# Side-chain swaps in a minibinder against an alcohol dehydrogenase domain protein

The target was an alcohol dehydrogenase catalytic domain-containing protein from Pseudomonadota.

Target sequence: MRAVICKEYGPAEKLVVEEFDLPPPEPGHVRVRVEAAGVNFPDTLMIQGKYQVKPDLPFVPGAELAGIVESVREGVSGMAPSIPVIGMVGRGAFADVANVSASRLLLRPASMGAITAAVFP

Starting binder: QSLPKEVVYDPGGSNSALFLFLLGLSTEDRLRVIIEILKIIEEDRENPDPRSEPVTVPLESPPDRAVVIERVKRDGRRFLRLEQERVN

A model of the two together, with the target as the first chain:
Amino acid sequence: MRAVICKEYGPAEKLVVEEFDLPPPEPGHVRVRVEAAGVNFPDTLMIQGKYQVKPDLPFVPGAELAGIVESVREGVSGMAPSIPVIGMVGRGAFADVANVSASRLLLRPASMGAITAAVFP
Amino acid sequence: QSLPKEVVYDPGGSNSALFLFLLGLSTEDRLRVIIEILKIIEEDRENPDPRSEPVTVPLESPPDRAVVIERVKRDGRRFLRLEQERVN
């Protein structure tokens, strides 16, 4: 999958777009095809290593997404492939796909556009 | 259908910018534009009154277009306006 990769803490100028091998989702997790990602000030703090939680490097940034469920793992209920979702995922939204705990996702009403969904907490 | 081309952002807040899907960008170009938005947010945090010119992000697909990112102030709020334009 294609993703924004943070290889070292620092300013956004150090970020690259690269191919990234995304493993299968864990039990209780969902693979989401990302349609939209929130780009917010806290994302810059995480990239700079100034956030309270410091991800292991390398990582994919992006705390908010909206997208379509691609697949679900064992232990997931209430979601299925092709269902629109939104989520506060902490990281991984700056990619074409993300693996996300189902507990971090909400079903998105069909009337809610991708840009509107990403700006709702 | 005509969709909003502006996103409200606050360099110290939790606003988000998602025009990229409305512009029909390839995955590669979308991710490159995300990096440029992050740079803008960082710059605006360090300079509370920036006088930066619009940022132009040339696209790879199609190569005769670019995304132009402009800072806009309206009613005391800050926005990014994103538009896709031809460059030839």
């Amino acid at each position: 999958m294609r993703a924004v990769i943070c290889k070292e803490y620092g300013p956004a100028e150090k970020l690259v777009v690269e191919e990234f091998d995304l493993p299968p989702p864990e039990p209780g997790h969902v693979r989401v095809r990302v349609e939209a990602a929130g780009v917010n000030f806290p994302d810059t703090l995480m990239i700079q290593g100034k956030y309270q939680v410091k991800p292991d490097l390398p990582f994919v940034p992006g705390a908010e997404l909206a997208g379509i469920v691609e697949s679900v793992r064992e232990g997931v209920s209430g979601m299925a492939p092709s269902i629109p979702v939104i989520g506060m995922v902490g990281r991984g939204a700056f990619a074409d796909v993300a693996n996300v705990s189902a507990s971090r996702l909400l079903l998105r009403p069909a009337s809610m556009g991708a840009i509107t969904a990403a700006v709702f907490p | 259908q005509s969709l909003p081309k502006e996103v409200v952002y606050d360099p110290g807040g939790s606003n988000s910018a998602l025009f990229l899907f409305l512009l029909g960008l390839s995955t590669e170009d979308r991710l490159r534009v995300i990096i440029e938005i992050l740079k803008i947010i960082e710059e605006d945090r360090e300079n509370p009154d920036p006088r930066s010119e619009p940022v132009t992000v040339p696209l790879e697909s199609p190569p005769d277009r670019a995304v132009v990112i402009e800072r806009v102030k309206r009613d005391g709020r800050r926005f990014l306006r994103l538009e896709q334009e031809r460059v030839n």

Every structure and outcome below reflects how a prediction model saw the interface, and none was measured in a laboratory.

1. The first step made the binder swaps p.Val7Phe + p.Asn15Val. Val7, in the first strand, had no stable target contact, and loop residue Asn15 grazed target Asn40. Predicted binding was essentially unchanged, leaving the starting design as the incumbent. Phe7 brushed target Ile115 and Val15 brushed target Asn40, probably too lightly to matter.

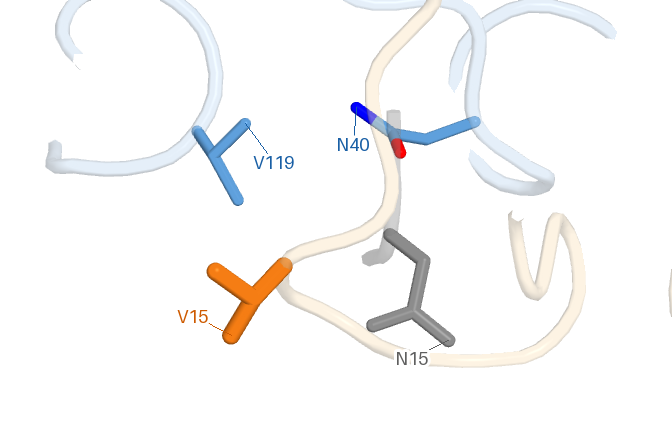
The p.Asn15Val swap near target Asn40 and Val119, with the old side chain gray, the new one orange and target residues blue. Each close-up shows one of several predicted models, with close polar atoms joined by dashes; only those that persist from model to model count as bonds in the text.

2. Next came p.Glu6Ser + p.Leu20Ala + p.Arg45Met. Only Arg45, in the second helix, had steadily touched the target, at Phe41. Predicted binding was stronger, and all three swaps were carried forward. Met45 stayed against that ring, plausibly a good partner for an uncharged side chain. The binder also shifted, gaining hydrogen bonds from Tyr9 to the target's Val39 backbone and from Asn15 to target Asn40 and Glu64. This reseating may explain the gain, though no swap was isolated.

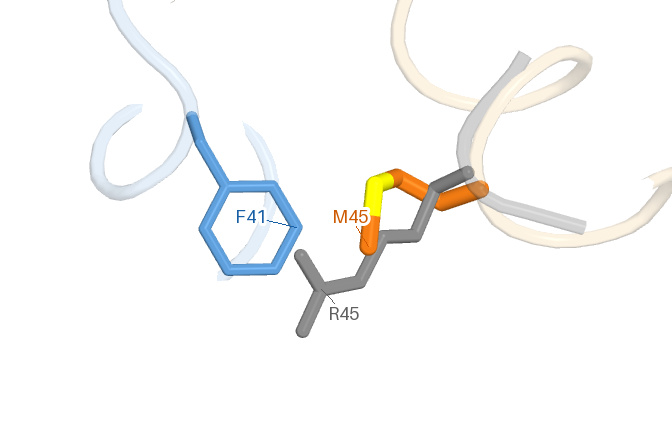
The p.Arg45Met swap beside target Phe41.

3. In p.Asn15Ser + p.Phe19Met, the outgoing asparagine had touched target Gly38 and hydrogen-bonded to target Asn40, Glu64 and the Val39 backbone. Phe19, in the first helix, had covered target Ala36 to Gly38, Glu64 and Ile86. The pair strengthened predicted binding and joined the incumbent. Ser15 retained target Gly38 and Asn40, while Met19 gave up only target Ile86. The binder's backbone now bonded to target Asn40 through Pro11 and Gly13, and to the target's Phe41 backbone through Pro11. Slimmer side chains perhaps let the loop settle closer.

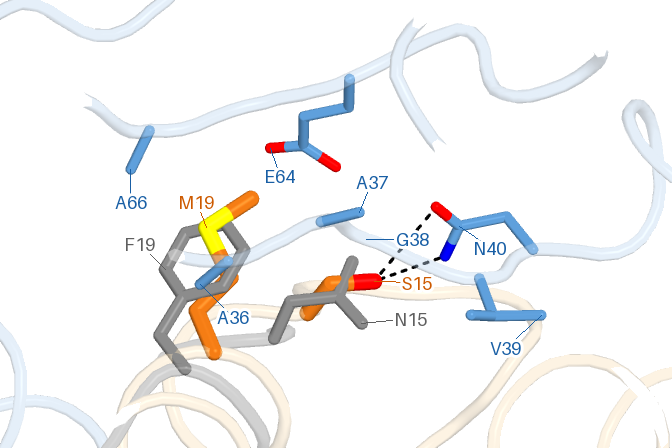
The p.Asn15Ser + p.Phe19Met swaps with target Ala36 to Asn40 and Glu64.

4. This step combined p.Tyr9Trp + p.Glu28Tyr + p.Leu31Phe. Tyr9 had bonded to the target's Val39 backbone. In the second helix, Glu28 had formed a salt bridge with target Arg2, and Leu31 had nestled among target Arg2, Ala3, Val4, Val17, Phe94 and Ala95. Predicted binding was much weaker, so the incumbent stood. Phe31 kept leucine's neighbors, but Trp9 and Tyr28 offered only packing in place of polar bonds. Those losses, with the loop's lost backbone bonds, were a likely cause.

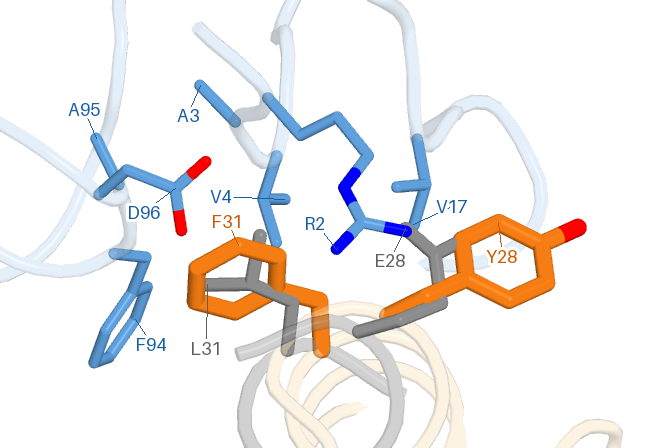
The p.Glu28Tyr + p.Leu31Phe swaps with target Arg2, Val4, Val17 and Phe94.

5. The swaps p.Pro4Ser + p.Met19Gln + p.Arg30Lys followed. Pro4 had no steady partner, Met19 had lain over target Ala36 to Gly38 and Glu64, and second-helix Arg30 had hydrogen-bonded to the target backbone at Val34, Glu35 and Ala95. The variant was dropped with far weaker predicted binding. Gln19 merely skimmed target Gly113 and Ile115, and Lys30 target Glu35. Lysine probably could not reproduce arginine's branched bonding, and polar glutamine may have suited the alanine-rich surface poorly.

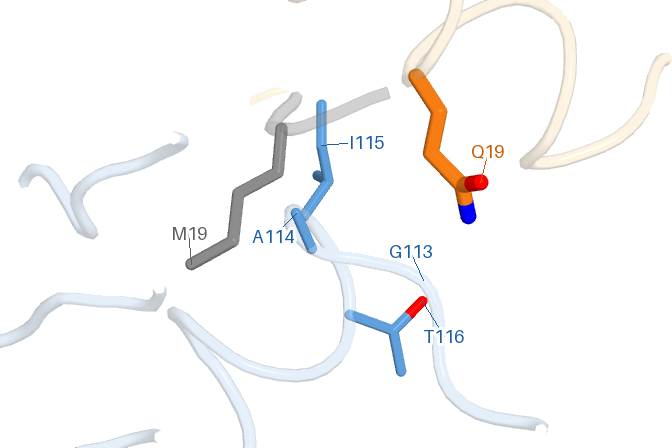
The p.Met19Gln swap near target Gly113 to Thr116, with the old binder overlaid on the new pose.

6. Before p.Tyr9His + p.Leu38Met + p.Lys39Gln, Tyr9 had bonded to the target's Val39 backbone. Along the second helix, Leu38 had met target Val39, Ile47 and Phe94, and Lys39 target Ala12 and Glu13. Predicted binding held about level, and the incumbent remained. The replacements kept those contacts, His9 adding a bond to target Asn40 and Met38 reaching target Asp43 and Thr44. Binder Pro11 and Gly13 lost their bonds to target Asn40, possibly cancelling any benefit.

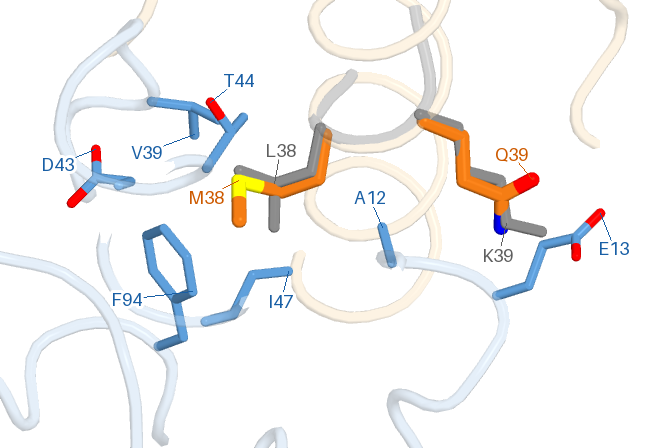
The p.Leu38Met + p.Lys39Gln swaps with target Ala12, Glu13, Val39, Ile47 and Phe94.

7. With p.Ala20Ile + p.Leu38Phe + p.Arg74Leu, the leucine against target Val39, Ile47 and Phe94 changed alongside two residues lacking stable contacts. Predicted binding weakened sharply, and none was kept. Phe38 additionally reached target Leu15, Asp43 and Thr44, but binder Glu42 lost its packing against target Thr44 and Gln48. The rigid ring may have crowded a site that tolerated flexible methionine.

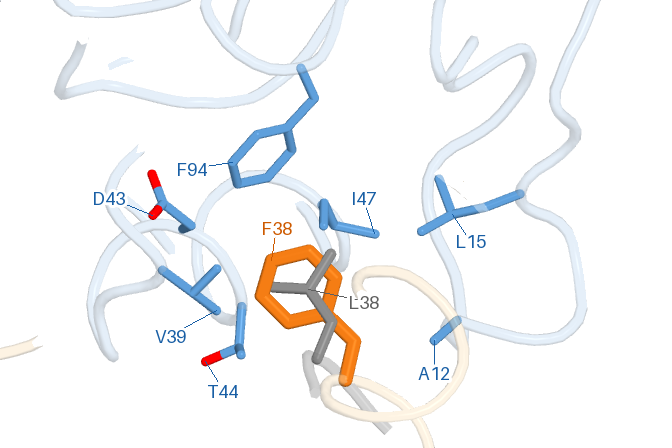
The p.Leu38Phe swap among target Leu15, Val39, Asp43, Thr44, Ile47 and Phe94.

8. The pair p.Leu23Phe + p.Leu38Tyr replaced that same leucine and one in the first helix that had rested on target Glu35 and Ala36. Much weaker predicted binding left the incumbent in place. Phe23 exchanged target Ala36 for Ala114 and Ile115, and Tyr38 hydrogen-bonded to target Asp43 and the Asn40 backbone. Meanwhile, the binder's loop lost its backbone bonds to target Asn40. Added bulk at either position could have disturbed the fit despite the new bonds.

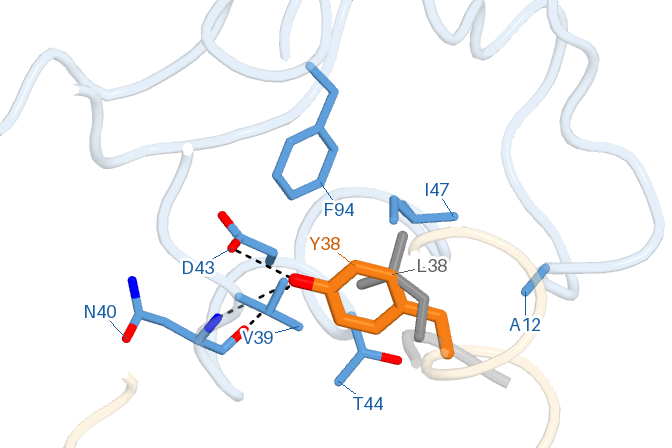
The p.Leu38Tyr swap among target Val39, Asn40, Asp43, Ile47 and Phe94.

9. In p.Met19Glu + p.Arg30Tyr, the old methionine had covered target Ala36 to Gly38 and Glu64, and the arginine had bonded to the target backbone. Binding was predicted to be far weaker, and the pair was discarded. Glu19 lay against target Ala36 and Ile115, perhaps repelled by target Glu64. Tyr30 bonded to the target's Ala37 backbone, apparently a poor substitute for arginine's network.

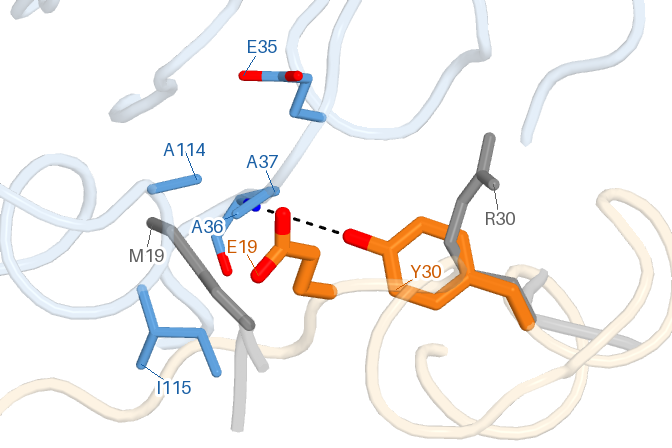
The p.Met19Glu + p.Arg30Tyr swaps near target Glu35 to Ala37 and Ile115, with the old binder overlaid on the new pose.

10. The next step was p.Ser14Lys + p.Leu31Val + p.Lys39Leu. Loop residue Ser14 had no steady partner, Leu31 had filled the patch around target Val4 and Phe94, and Lys39 had touched target Ala12 and Glu13. Predicted binding was weaker, and the incumbent stayed. Lys14 remained free and Leu39 kept lysine's partners, but Val31 reached only target Val4 and Val17, suggesting that valine was too short.

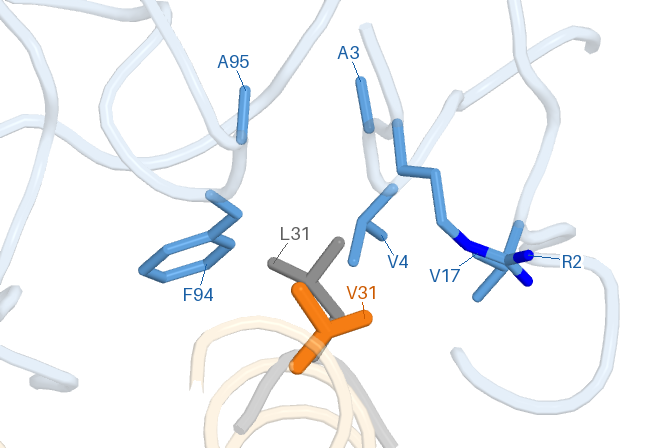
The p.Leu31Val swap with target Arg2 to Val4, Val17, Phe94 and Ala95.

11. The swaps p.Glu28Tyr + p.Arg30Asn replaced the salt-bridge partner of target Arg2 and the arginine bonded to target Val34, Glu35 and Ala95. They made predicted binding much weaker and were set aside. Tyr28 leaned on target Arg2 and Val17, Asn30 found no lasting contact, and the binder shifted, losing its Tyr9 and Pro11 hydrogen bonds. The charged residues had probably helped hold it in register.

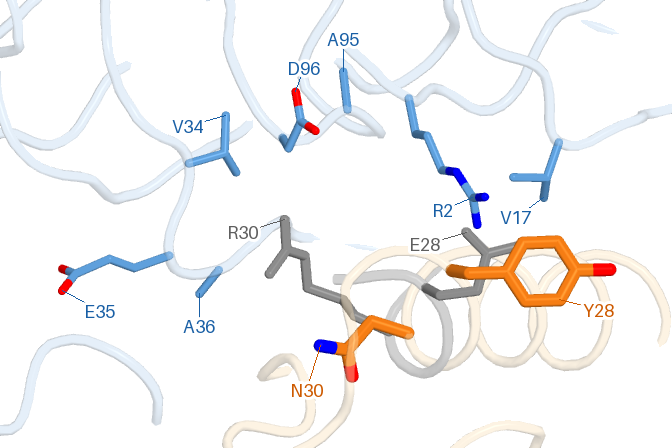
The p.Glu28Tyr + p.Arg30Asn swaps with target Arg2, Val17, Val34, Glu35 and Ala95.

12. In p.Leu31Val + p.Ile41Thr, the leucine on the target's Val4 and Phe94 patch changed together with second-helix Ile41, which had touched target Val39, Phe41 and Thr44. Predicted binding was far weaker than the incumbent's, so neither swap survived. Val31 again reached only target Val4 and Val17, and the smaller, polar Thr41 lost target Val39. Thinning the hydrophobic face in separate places may have compounded the cost.

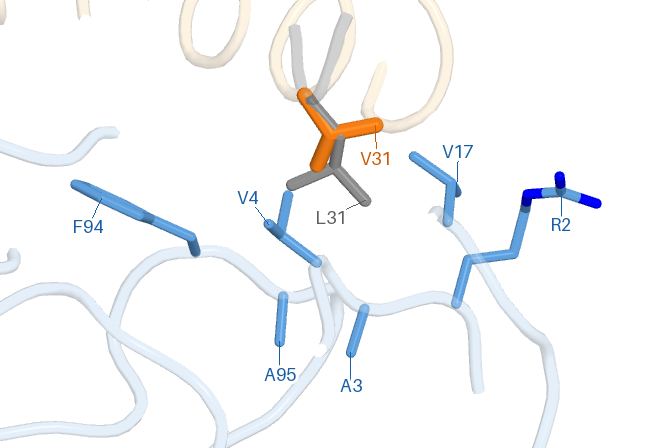
The p.Leu31Val swap facing target Val4, Val17 and Phe94.

13. Then came p.Lys39Tyr + p.Glu42Leu. Lys39 had touched target Ala12 and Glu13. Second-helix Glu42, although near the like-charged target Glu13, had contacted target Pro11 and Thr44 and hydrogen-bonded to target Gln48 and the Ala12 backbone. The incumbent was retained because predicted binding weakened. Tyr39 touched only target Ala12, while Leu42 met target Ala12, Thr44 and Gln48 without hydrogen bonds. Glutamate's bonds seemingly outweighed any repulsion.

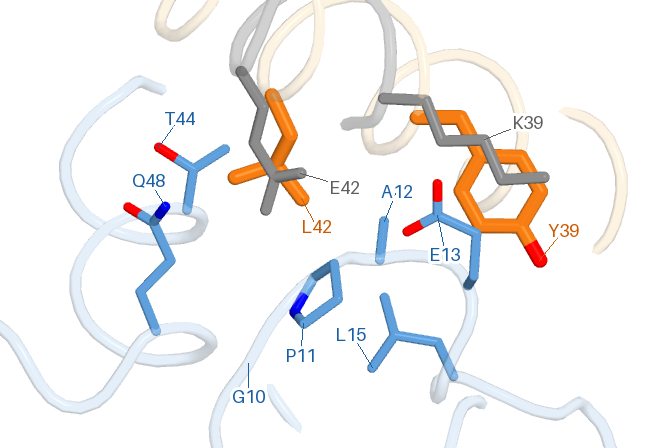
The p.Lys39Tyr + p.Glu42Leu swaps with target Pro11 to Glu13, Thr44 and Gln48.

14. This step introduced p.Pro11Gln + p.Leu31Ile + p.Arg74Tyr. Binder Pro11 had made backbone bonds to target Asn40 and Phe41, Leu31 had occupied the target's Val4 and Phe94 patch, and third-strand Arg74 had no steady contact. Predicted binding became much weaker, and the set was rejected. Gln11 disengaged, and Ile31 lost target Ala3, Phe94 and Ala95. Proline's rigidity and leucine's branching pattern may both have mattered.

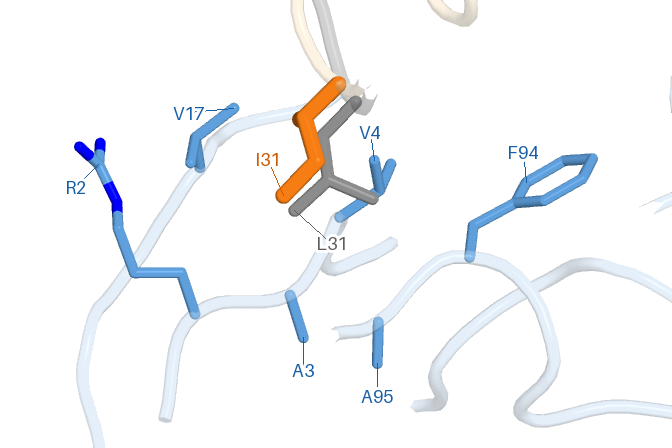
The p.Leu31Ile swap with target Arg2 to Val4, Val17, Phe94 and Ala95.

15. In p.Pro4Ser + p.Glu42Leu, a loop proline without stable contacts changed alongside the glutamate bonded to target Ala12 and Gln48. Weaker predicted binding ruled the pair out. Ser4 stayed unengaged, and Leu42 touched target Ala12, Thr44, Ile47 and Gln48. As in step 13, nonpolar contact apparently failed to repay the lost hydrogen bonds.

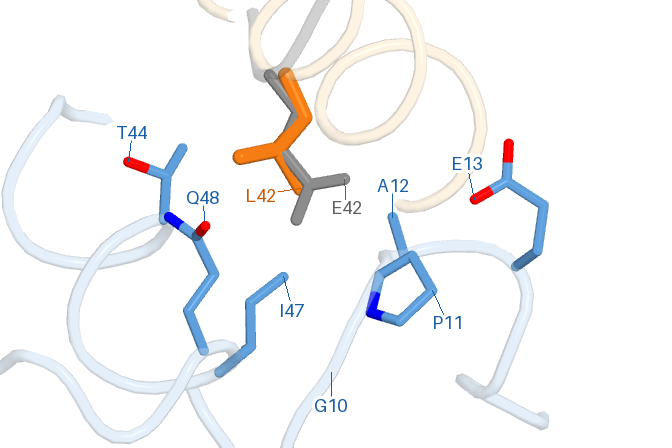
The p.Glu42Leu swap with target Ala12, Thr44, Ile47 and Gln48.

16. Before p.Pro11His + p.Leu23Tyr, the proline's backbone had bonded to target Asn40 and Phe41, and the leucine had rested on target Glu35 and Ala36. Predicted binding came out weaker, and the incumbent held. His11 only grazed target Val39 to Phe41, while Tyr23 bonded to target Glu35 but left Ala36. A loosened loop again offered a plausible, unisolated explanation.

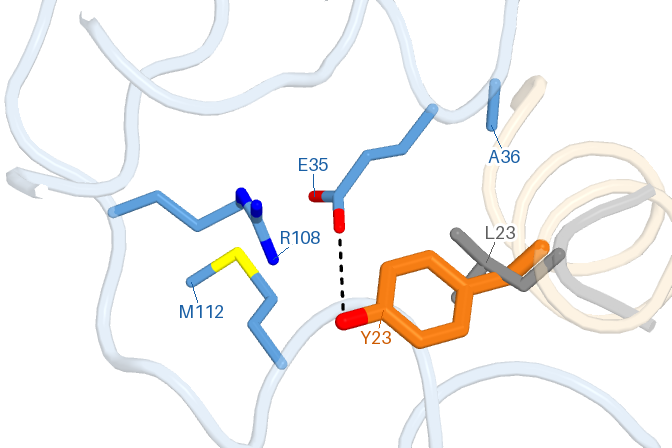
The p.Leu23Tyr swap near target Glu35, Ala36, Arg108 and Met112.

The best design overall emerged at step 3 and carried p.Glu6Ser + p.Asn15Ser + p.Phe19Met + p.Leu20Ala + p.Arg45Met. Its interface was confidently modelled, and its predicted binding was far stronger than the starting binder's.

Final binder: QSLPKSVVYDPGGSSSALMAFLLGLSTEDRLRVIIEILKIIEEDMENPDPRSEPVTVPLESPPDRAVVIERVKRDGRRFLRLEQERVN

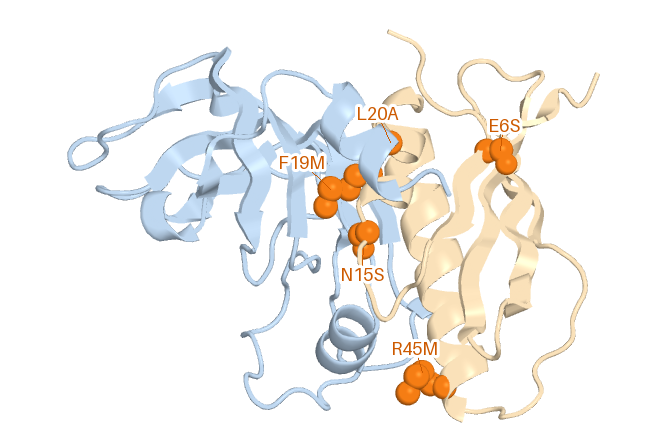
The final complex, with the target pale blue, the binder pale orange and side chains differing from the start as orange spheres.

Because swaps always came in groups, the preferences at single positions remained inferences. The predictions favored a hydrophobic second-helix face, with leucine at binder position 31 against target Val4 and Phe94, leucine or methionine at 38, and isoleucine at 41 beside target Val39. They also favored polar anchors around that face: Glu28 for target Arg2, Arg30 for the target backbone, and Glu42 for target Ala12 and Gln48. A loop bearing Pro11 and Ser15 beside target Asn40, Met19 over target Ala36 to Gly38, and Met45 on target Phe41 completed the preferred arrangement. The predictions disfavored designs with aromatic rings at binder positions 23, 28, 31 or 38, beta-branched residues at 31, polar residues at 19 or 41, or replacements for Pro11 or the charged anchors, even when new contacts appeared.